# Side-chain swaps in a minibinder against a ChrB C-terminal domain-containing protein

The target was a ChrB C-terminal domain-containing protein from a Verrucomicrobiota bacterium.

Target sequence: MTRQFRAIRAIDFFNSSRGQDIEMRLRKIDEKRRSKGALPTIDPNNYRGRTWLTRPQPEIDRVGSAWLIRKFIDREAQFAFASKASAQPDSVSFDMLDAEFTHVGDNCTFETLTKRFAIRDKAVQKIGEMIHDADLEDDKFHRVECVGIDRILKGCAKQDLPDEEILRRGFECFDALYSFMQRR

Starting binder sequence: GIYFESDEYTIYEFLFRGRRIYIRVEKNVPDGISGRNQFKAFKLLRQVDYDIRRIKKALKEIPLGDEIRARLEARLATLQNYQAELKRILS

Predicted starting complex, target first:
Amino acid sequence: MTRQFRAIRAIDFFNSSRGQDIEMRLRKIDEKRRSKGALPTIDPNNYRGRTWLTRPQPEIDRVGSAWLIRKFIDREAQFAFASKASAQPDSVSFDMLDAEFTHVGDNCTFETLTKRFAIRDKAVQKIGEMIHDADLEDDKFHRVECVGIDRILKGCAKQDLPDEEILRRGFECFDALYSFMQRR
Amino acid sequence: GIYFESDEYTIYEFLFRGRRIYIRVEKNVPDGISGRNQFKAFKLLRQVDYDIRRIKKALKEIPLGDEIRARLEARLATLQNYQAELKRILS
């Protein structure tokens, strides 16, 4: 125990000035290099009228992703919640272990869906930045709007609200945020 | 890694981004991780995955001195162990 109490911490990438300098240099490289569309081609018609599955008590990235799905990908989407993707074999899984759509590379699940389904809406892109910063907590985009929404969603879970009600309230928040981000 | 283990439960400890994170898993029940600990494990896994990818990119794309490279490689190995542990906990 004594050695463990006094253990020297390894350099954590985001918790050291050297690691943050390296991350900043890496972000400059990322900005010069655009993704070349390395993700597989997707046929959006295969994702209509589907059940979309994720883990219970959804938080900011899953609620935002579900909103994106319902509004831009599958207007008749039904959402289900389970611990494992195998619980509903015909479902489209997202943001859970071994999910069909999950965080990839530098992207949260919302950003992955936006790219996979080629959603080019500028308000959606800004919302994706807000979700990224609230979920991954790396302050990549300097966006704070979804930190507050995330806390409200976590509060809903503490009130023992059903998962479907958490989504419903989250959808109202994201619909309002989307309207606010629209240019008039 | 394991911080405490008894016949009833295991507590895992993770040292991540300057914080100590503890996850409790019950031994004698189906799905032995509770809702709050399940959230903590999955959130940590997502952030661990992100940091692994950023470190791998840095090692590949930034000219680093030998000492800094070795320290990042050591951190990467630790995070990969965390990733494997978290996947087992959540499976």
């Amino acid at each position: 125990m004594t050695r463990q109490f006094r253990a020297i911490r390894a350099i954590d990438f985001f918790n050291s000035s050297r690691g943050q300098d390296i991350e900043m240099r890496l972000r400059k490289i990322d900005e010069k290099r655009r993704s070349k569309g390395a993700l597989p081609t997707i046929d959006p018609n295969n994702y209509r009228g589907r059940t979309w599955l994720t883990r219970p008590q959804p938080e900011i990235d899953r609620v935002g992703s579900a909103w994106l799905i319902r509004k831009f990908i599958d207007r008749e989407a039904q959402f289900a919640f389970a611990s494992k993707a195998s619980a509903q074999p015909d479902s489209v899984s997202f943001d859970m272990l071994d999910a069909e759509f999950t965080h990839v590379g530098d992207n949260c699940t919302f950003e992955t869906l936006t790219k996979r389904f080629a959603i080019r809406d500028k308000a959606v892109q800004k919302i994706g930045e807000m979700i990224h910063d609230a979920d991954l907590e790396d302050d990549k985009f300097h966006r704070v709007e979804c930190v507050g929404i995330d806390r409200i969603l976590k509060g809903c879970a503490k009130q023992d609200l059903p998962d479907e009600e958490i989504l419903r309230r989250g959808f109202e928040c994201f619909d309002a945020l989307y309207s606010f981000m629209q240019r008039r | 890694g394991i911080y405490f283990e008894s016949d009833e439960y295991t507590i895992y400890e993770f040292l991540f981004r300057g914080r100590r994170i503890y996850i409790r898993v019950e031994k004698n029940v189906p799905d032995g991780i509770s809702g709050r600990n399940q959230f903590k494990a999955f959130k940590l896994l997502r952030q661990v995955d992100y940091d692994i990818r950023r470190i791998k990119k840095a090692l590949k794309e930034i000219p680093l001195g030998d000492e800094i490279r070795a320290r990042l490689e050591a951190r990467l190995a630790t995070l990969q162990n965390y990733q494997a542990e978290l996947k087992r906990i959540l499976s």

All structures were computer models, and the binding effects were predicted from them rather than measured.

## Round 1: R75H

R75H replaced an arginine on the binder's second helix that formed a salt bridge with target D12. The prediction was that the binder might well bind just as before. The histidine lay against target I11 instead, suggesting that the bridge was dispensable. The starting sequence remained the working design.

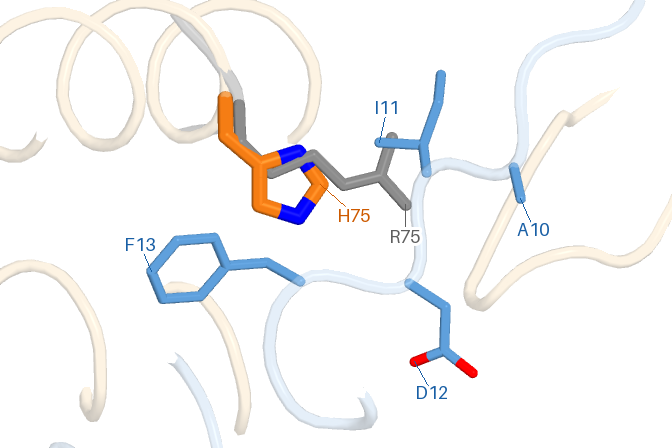
R75H beside target I11 and D12, with the old side chain gray, the new one orange and target residues blue. Only one of the repeated predictions is pictured each time, with dashes for its possible hydrogen bonds; the text counts only contacts that most of the models share.

## Round 2: R75E

R75E reversed the charge of the same arginine, the partner of target D12. According to the prediction, the binder was no better or worse at holding the target. The glutamate found no stable partner, so charge here seemed to matter little, and the swap was set aside.

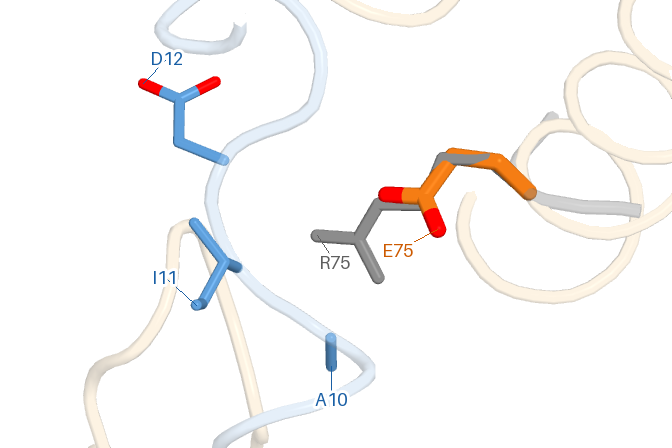
R75E near target A10, I11 and D12.

## Round 3: R75K

R75K kept the positive charge that had paired with target D12, but on a shorter side chain. The computed verdict on binding was no change. Lysine made no lasting contact with the target, again implying that the bridge added little. The working design kept R75.

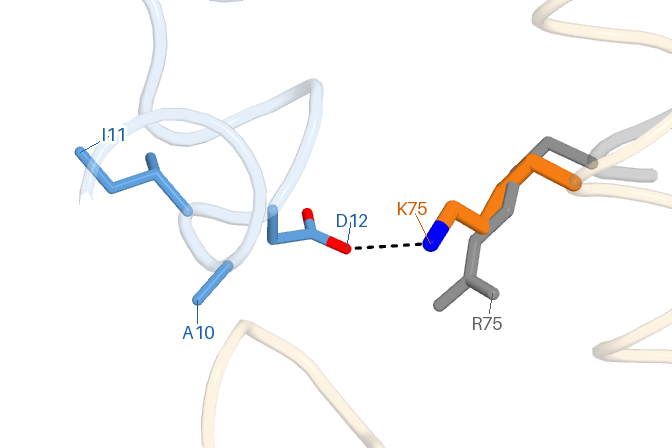
R75K near target A10, I11 and D12.

## Round 4: F42Y

F42Y added a hydroxyl to a ring on the binder's first helix that rested against target R55, D95 and M96. On a first reading of the model, the swap seemed neutral for binding, and it was not adopted. The variant could not be placed reliably on the target, leaving the tyrosine's contacts unknown.

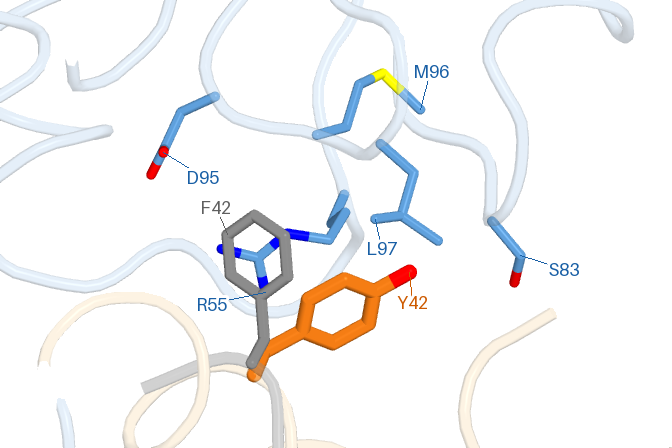
F42Y with target R55, D95 and M96.

## Round 5: R17F

R17F replaced a binder loop arginine that made a backbone hydrogen bond to target D12 and also bonded to the backbone of target L136. Bearing this swap, the binder was predicted to bind less strongly, so R17 stayed. The modelled arrangement was uncertain, although phenylalanine's inability to donate a side-chain hydrogen bond offered a possible reason.

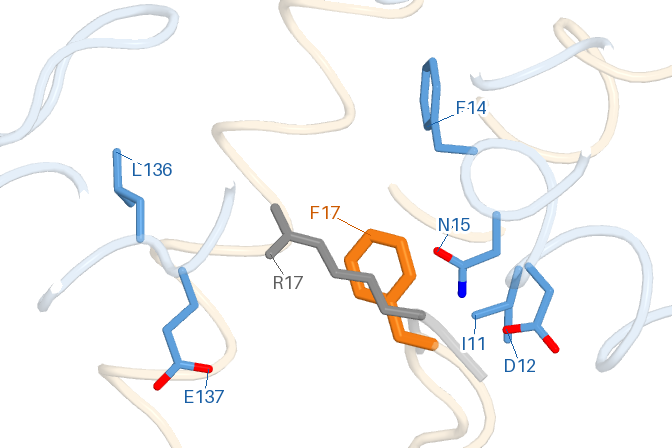
R17F with target D12, L136 and E137.

## Round 6: R54Y

R54Y removed a first-helix arginine that touched target F14 and L26 and formed salt bridges with E23 and D30, close to the like-charged R27. With tyrosine there, the model suggested, the binder might well bind less avidly. No dependable structure emerged, so the loss of charge pairing was only a plausible cause. The swap was dropped.

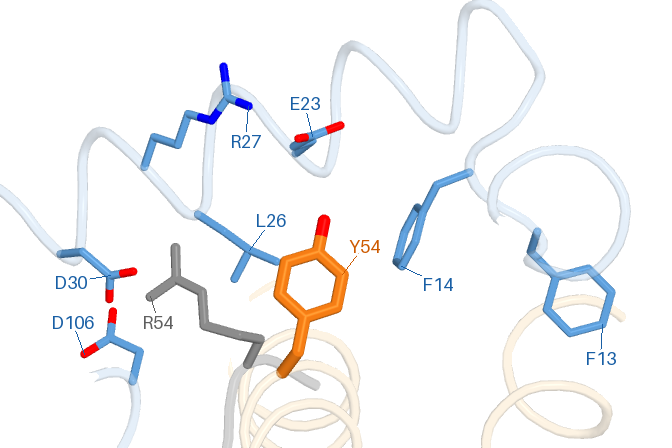
R54Y among target F14, E23, L26 and D30.

## Round 7: F42H

F42H put a smaller, more polar ring where phenylalanine had met target R55, D95 and M96. By the prediction, the binder held the target about as well as before. Histidine kept only R55 as a partner, but a new hydrogen bond to it may have offset the lost packing. The working design retained F42.

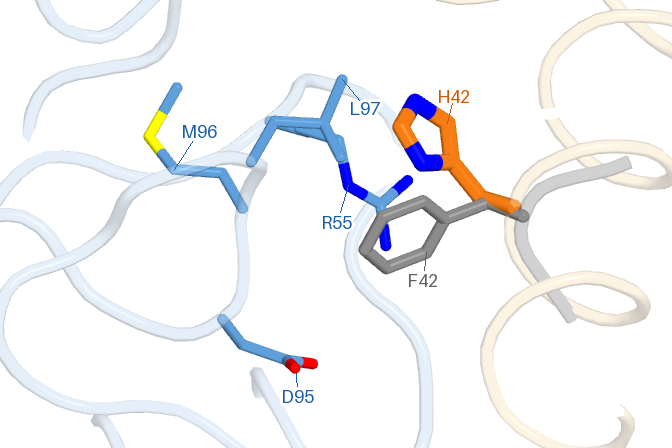
F42H with target R55, D95 and M96.

## Round 8: R75P

R75P exchanged the arginine bridging to target D12 for proline, which often strains helices. The predicted effect on binding amounted to no change. Proline settled against target A10 and I11, while binder L15 reached target I8. Position 75 appeared broadly tolerant, and the swap was not carried forward.

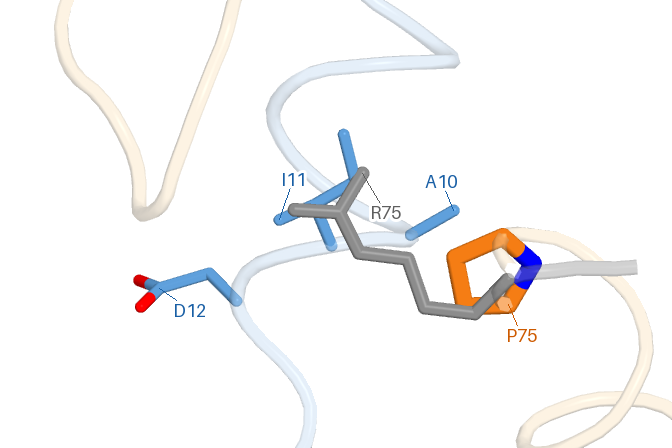
R75P near target A10, I11 and D12.

## Round 9: G18R

G18R gave a long, charged side chain to a binder loop glycine whose backbone hydrogen-bonded to target R9. At a glance, modelled binding seemed unaffected. The arginine leaned on target D12, but the bond to R9 disappeared, as did salt bridges from binder K57 to target D106 and binder R75 to target D12. Gains and losses may have cancelled, and G18 stayed.

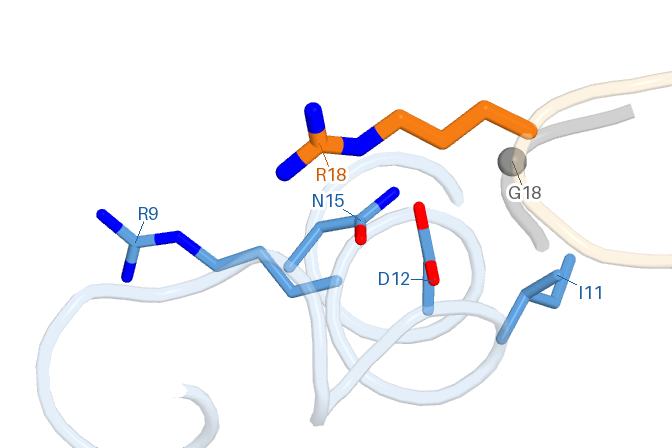
G18R beside target R9 and D12.

## Round 10: R46K

R46K shortened a first-helix arginine that lay against target H103 and formed salt bridges with target D61, D95 and D135. Carrying lysine, the binder was predicted to bind more strongly, and this variant became the working design. The bridges and the H103 contact all persisted, so the contacts alone did not explain the gain. Lysine's compact charged tip may have suited the acidic cluster better than arginine's broad one.

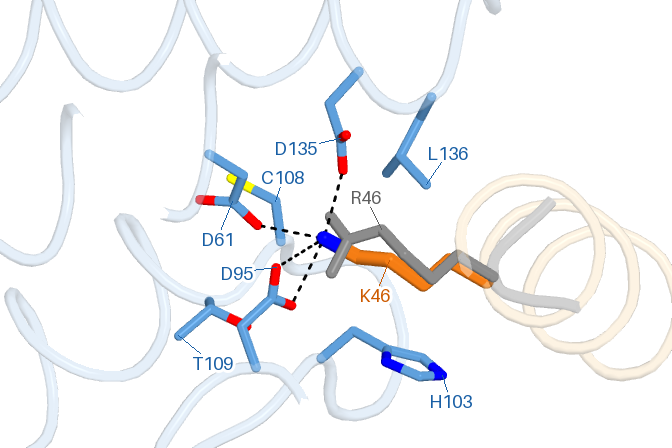
R46K among target D61, D95, H103 and D135.

## Round 11: R53Y

R53Y replaced a first-helix arginine that, in the new working design, touched target G105 and paired with D106. With tyrosine, the prediction ran, the binder might well bind far more avidly. The ring lay across both residues, and a flat face probably suited the backbone left accessible by glycine.

Elsewhere, binder Q38 and Q47 gained hydrogen bonds to the target's S83 backbone and E137, respectively. Binder R54 lost touch with target L26 and D30 but escaped the like charge of R27. These shifts may also have contributed, and the swap was kept.

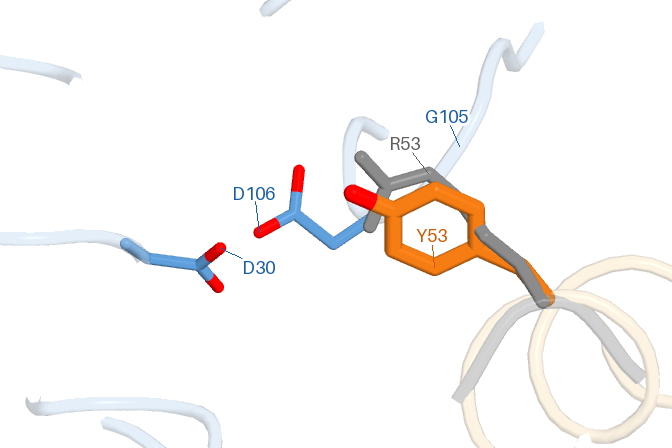
R53Y beside target G105 and D106.

## Round 12: K57R

K57R enlarged a first-helix lysine that touched target L26 and bridged to D30, near the positive R33. According to the model, the binder's hold was neither better nor worse. Arginine reproduced those interactions, which probably explained the tie, although binder Q38 and A58 lost their contacts. The working design kept K57.

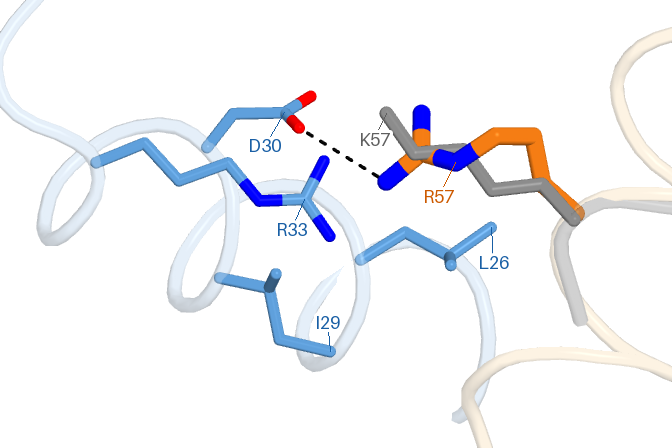
K57R with target L26, D30 and R33.

## Round 13: A58R

A58R placed a bulky, charged residue where a first-helix alanine had sat against target L26. The computed verdict was a loss of binding, and the swap was rejected. The arginine found no steady partner and the binder shifted, separating its R54 from target F14 and E23, and its I55 from F14. The site probably lacked room for so long a side chain.

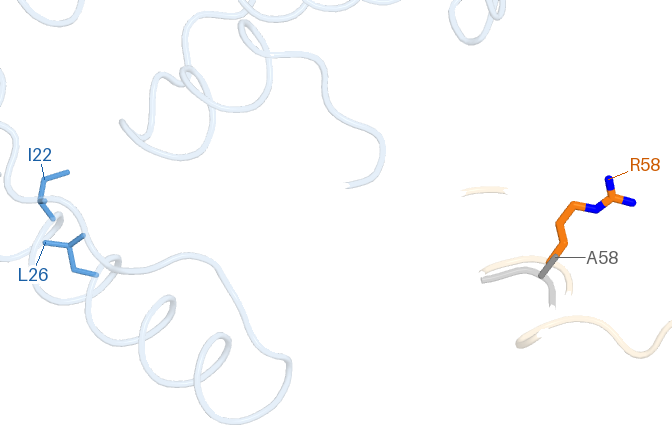
A58R near target I22 and L26.

## Round 14: F39N

F39N substituted a small amide for a first-helix phenylalanine that rested against target E59 and K154. In the prediction, the swap seemed to help binding, and it joined the working design. Asparagine stayed against E59 and hydrogen-bonded to target R55, R62 and the backbone of Q57. Binder R36 and K43 also gained hydrogen bonds, to target Q57 and A134 respectively. This polar patch apparently preferred a bonding partner to a hydrophobic ring.

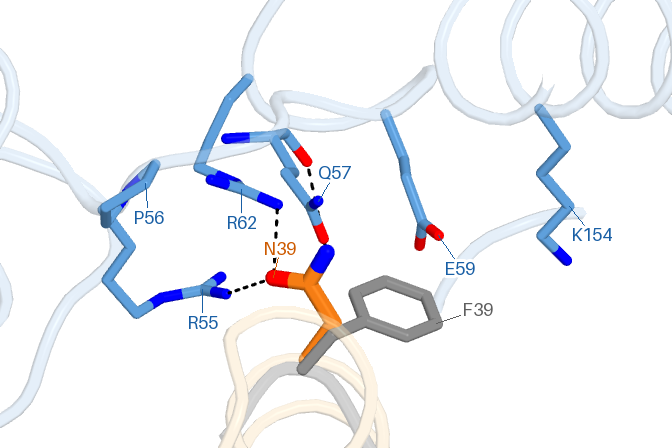
F39N among target R55, Q57, E59 and R62.

## Round 15: K57R

K57R recurred with N39 now in place, the lysine still touching target L26 and pairing with D30. Bearing arginine, the binder was expected to bind with unchanged strength. Both interactions survived, suggesting that either positive residue served, though arginine approached target R33 and binder E61 slipped off target I29. The swap was not taken up.

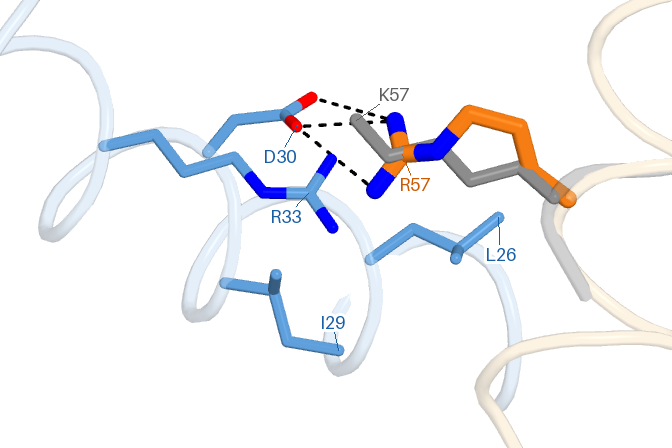
K57R with target L26, I29, D30 and R33.

## Round 16: I55V

I55V trimmed a first-helix isoleucine that touched target F14. With valine, the model indicated, the binder might well bind as it had before. The smaller branched side chain still reached F14, which presumably sufficed. The working design kept I55.

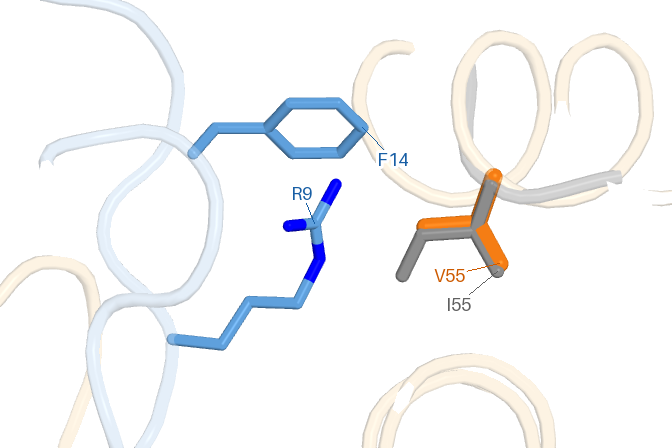
I55V beside target R9 and F14.

## What the predictions favored

The highest-ranked design combined F39N, R46K and R53Y. It was predicted to bind far better than the start, and its interface was modelled with confidence.

Final binder sequence: GIYFESDEYTIYEFLFRGRRIYIRVEKNVPDGISGRNQNKAFKLLKQVDYDIYRIKKALKEIPLGDEIRARLEARLATLQNYQAELKRILS

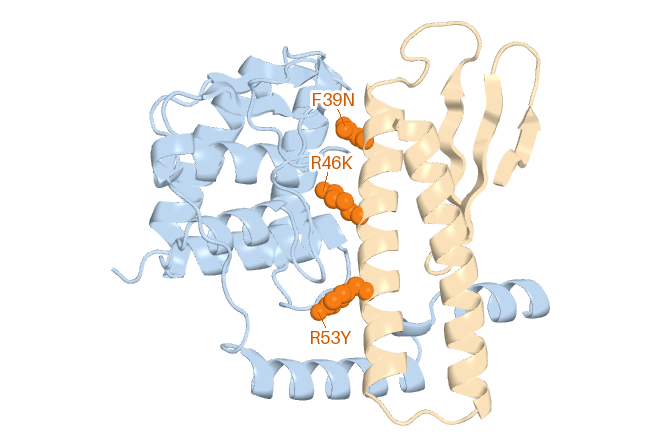
The final complex, with the target pale blue, the binder pale orange and the side chains changed by F39N, R46K and R53Y as orange spheres.

The binder's first helix carried most of the interface. The predictions favored tyrosine at 53 against target G105 and D106 above all, along with lysine at 46 among target D61, D95 and D135, and a small hydrogen-bonding residue, asparagine, at 39 beside target R55, Q57 and R62.

They also favored keeping arginine at binder positions 17 and 54, where the aromatic replacements tried weakened predicted binding, and avoiding a bulky, charged residue in place of alanine at 58. Other binder positions allowed more freedom: 42 accepted each ring tried, 55 either isoleucine or valine, 57 either lysine or arginine, and 75 even a reversed charge or proline.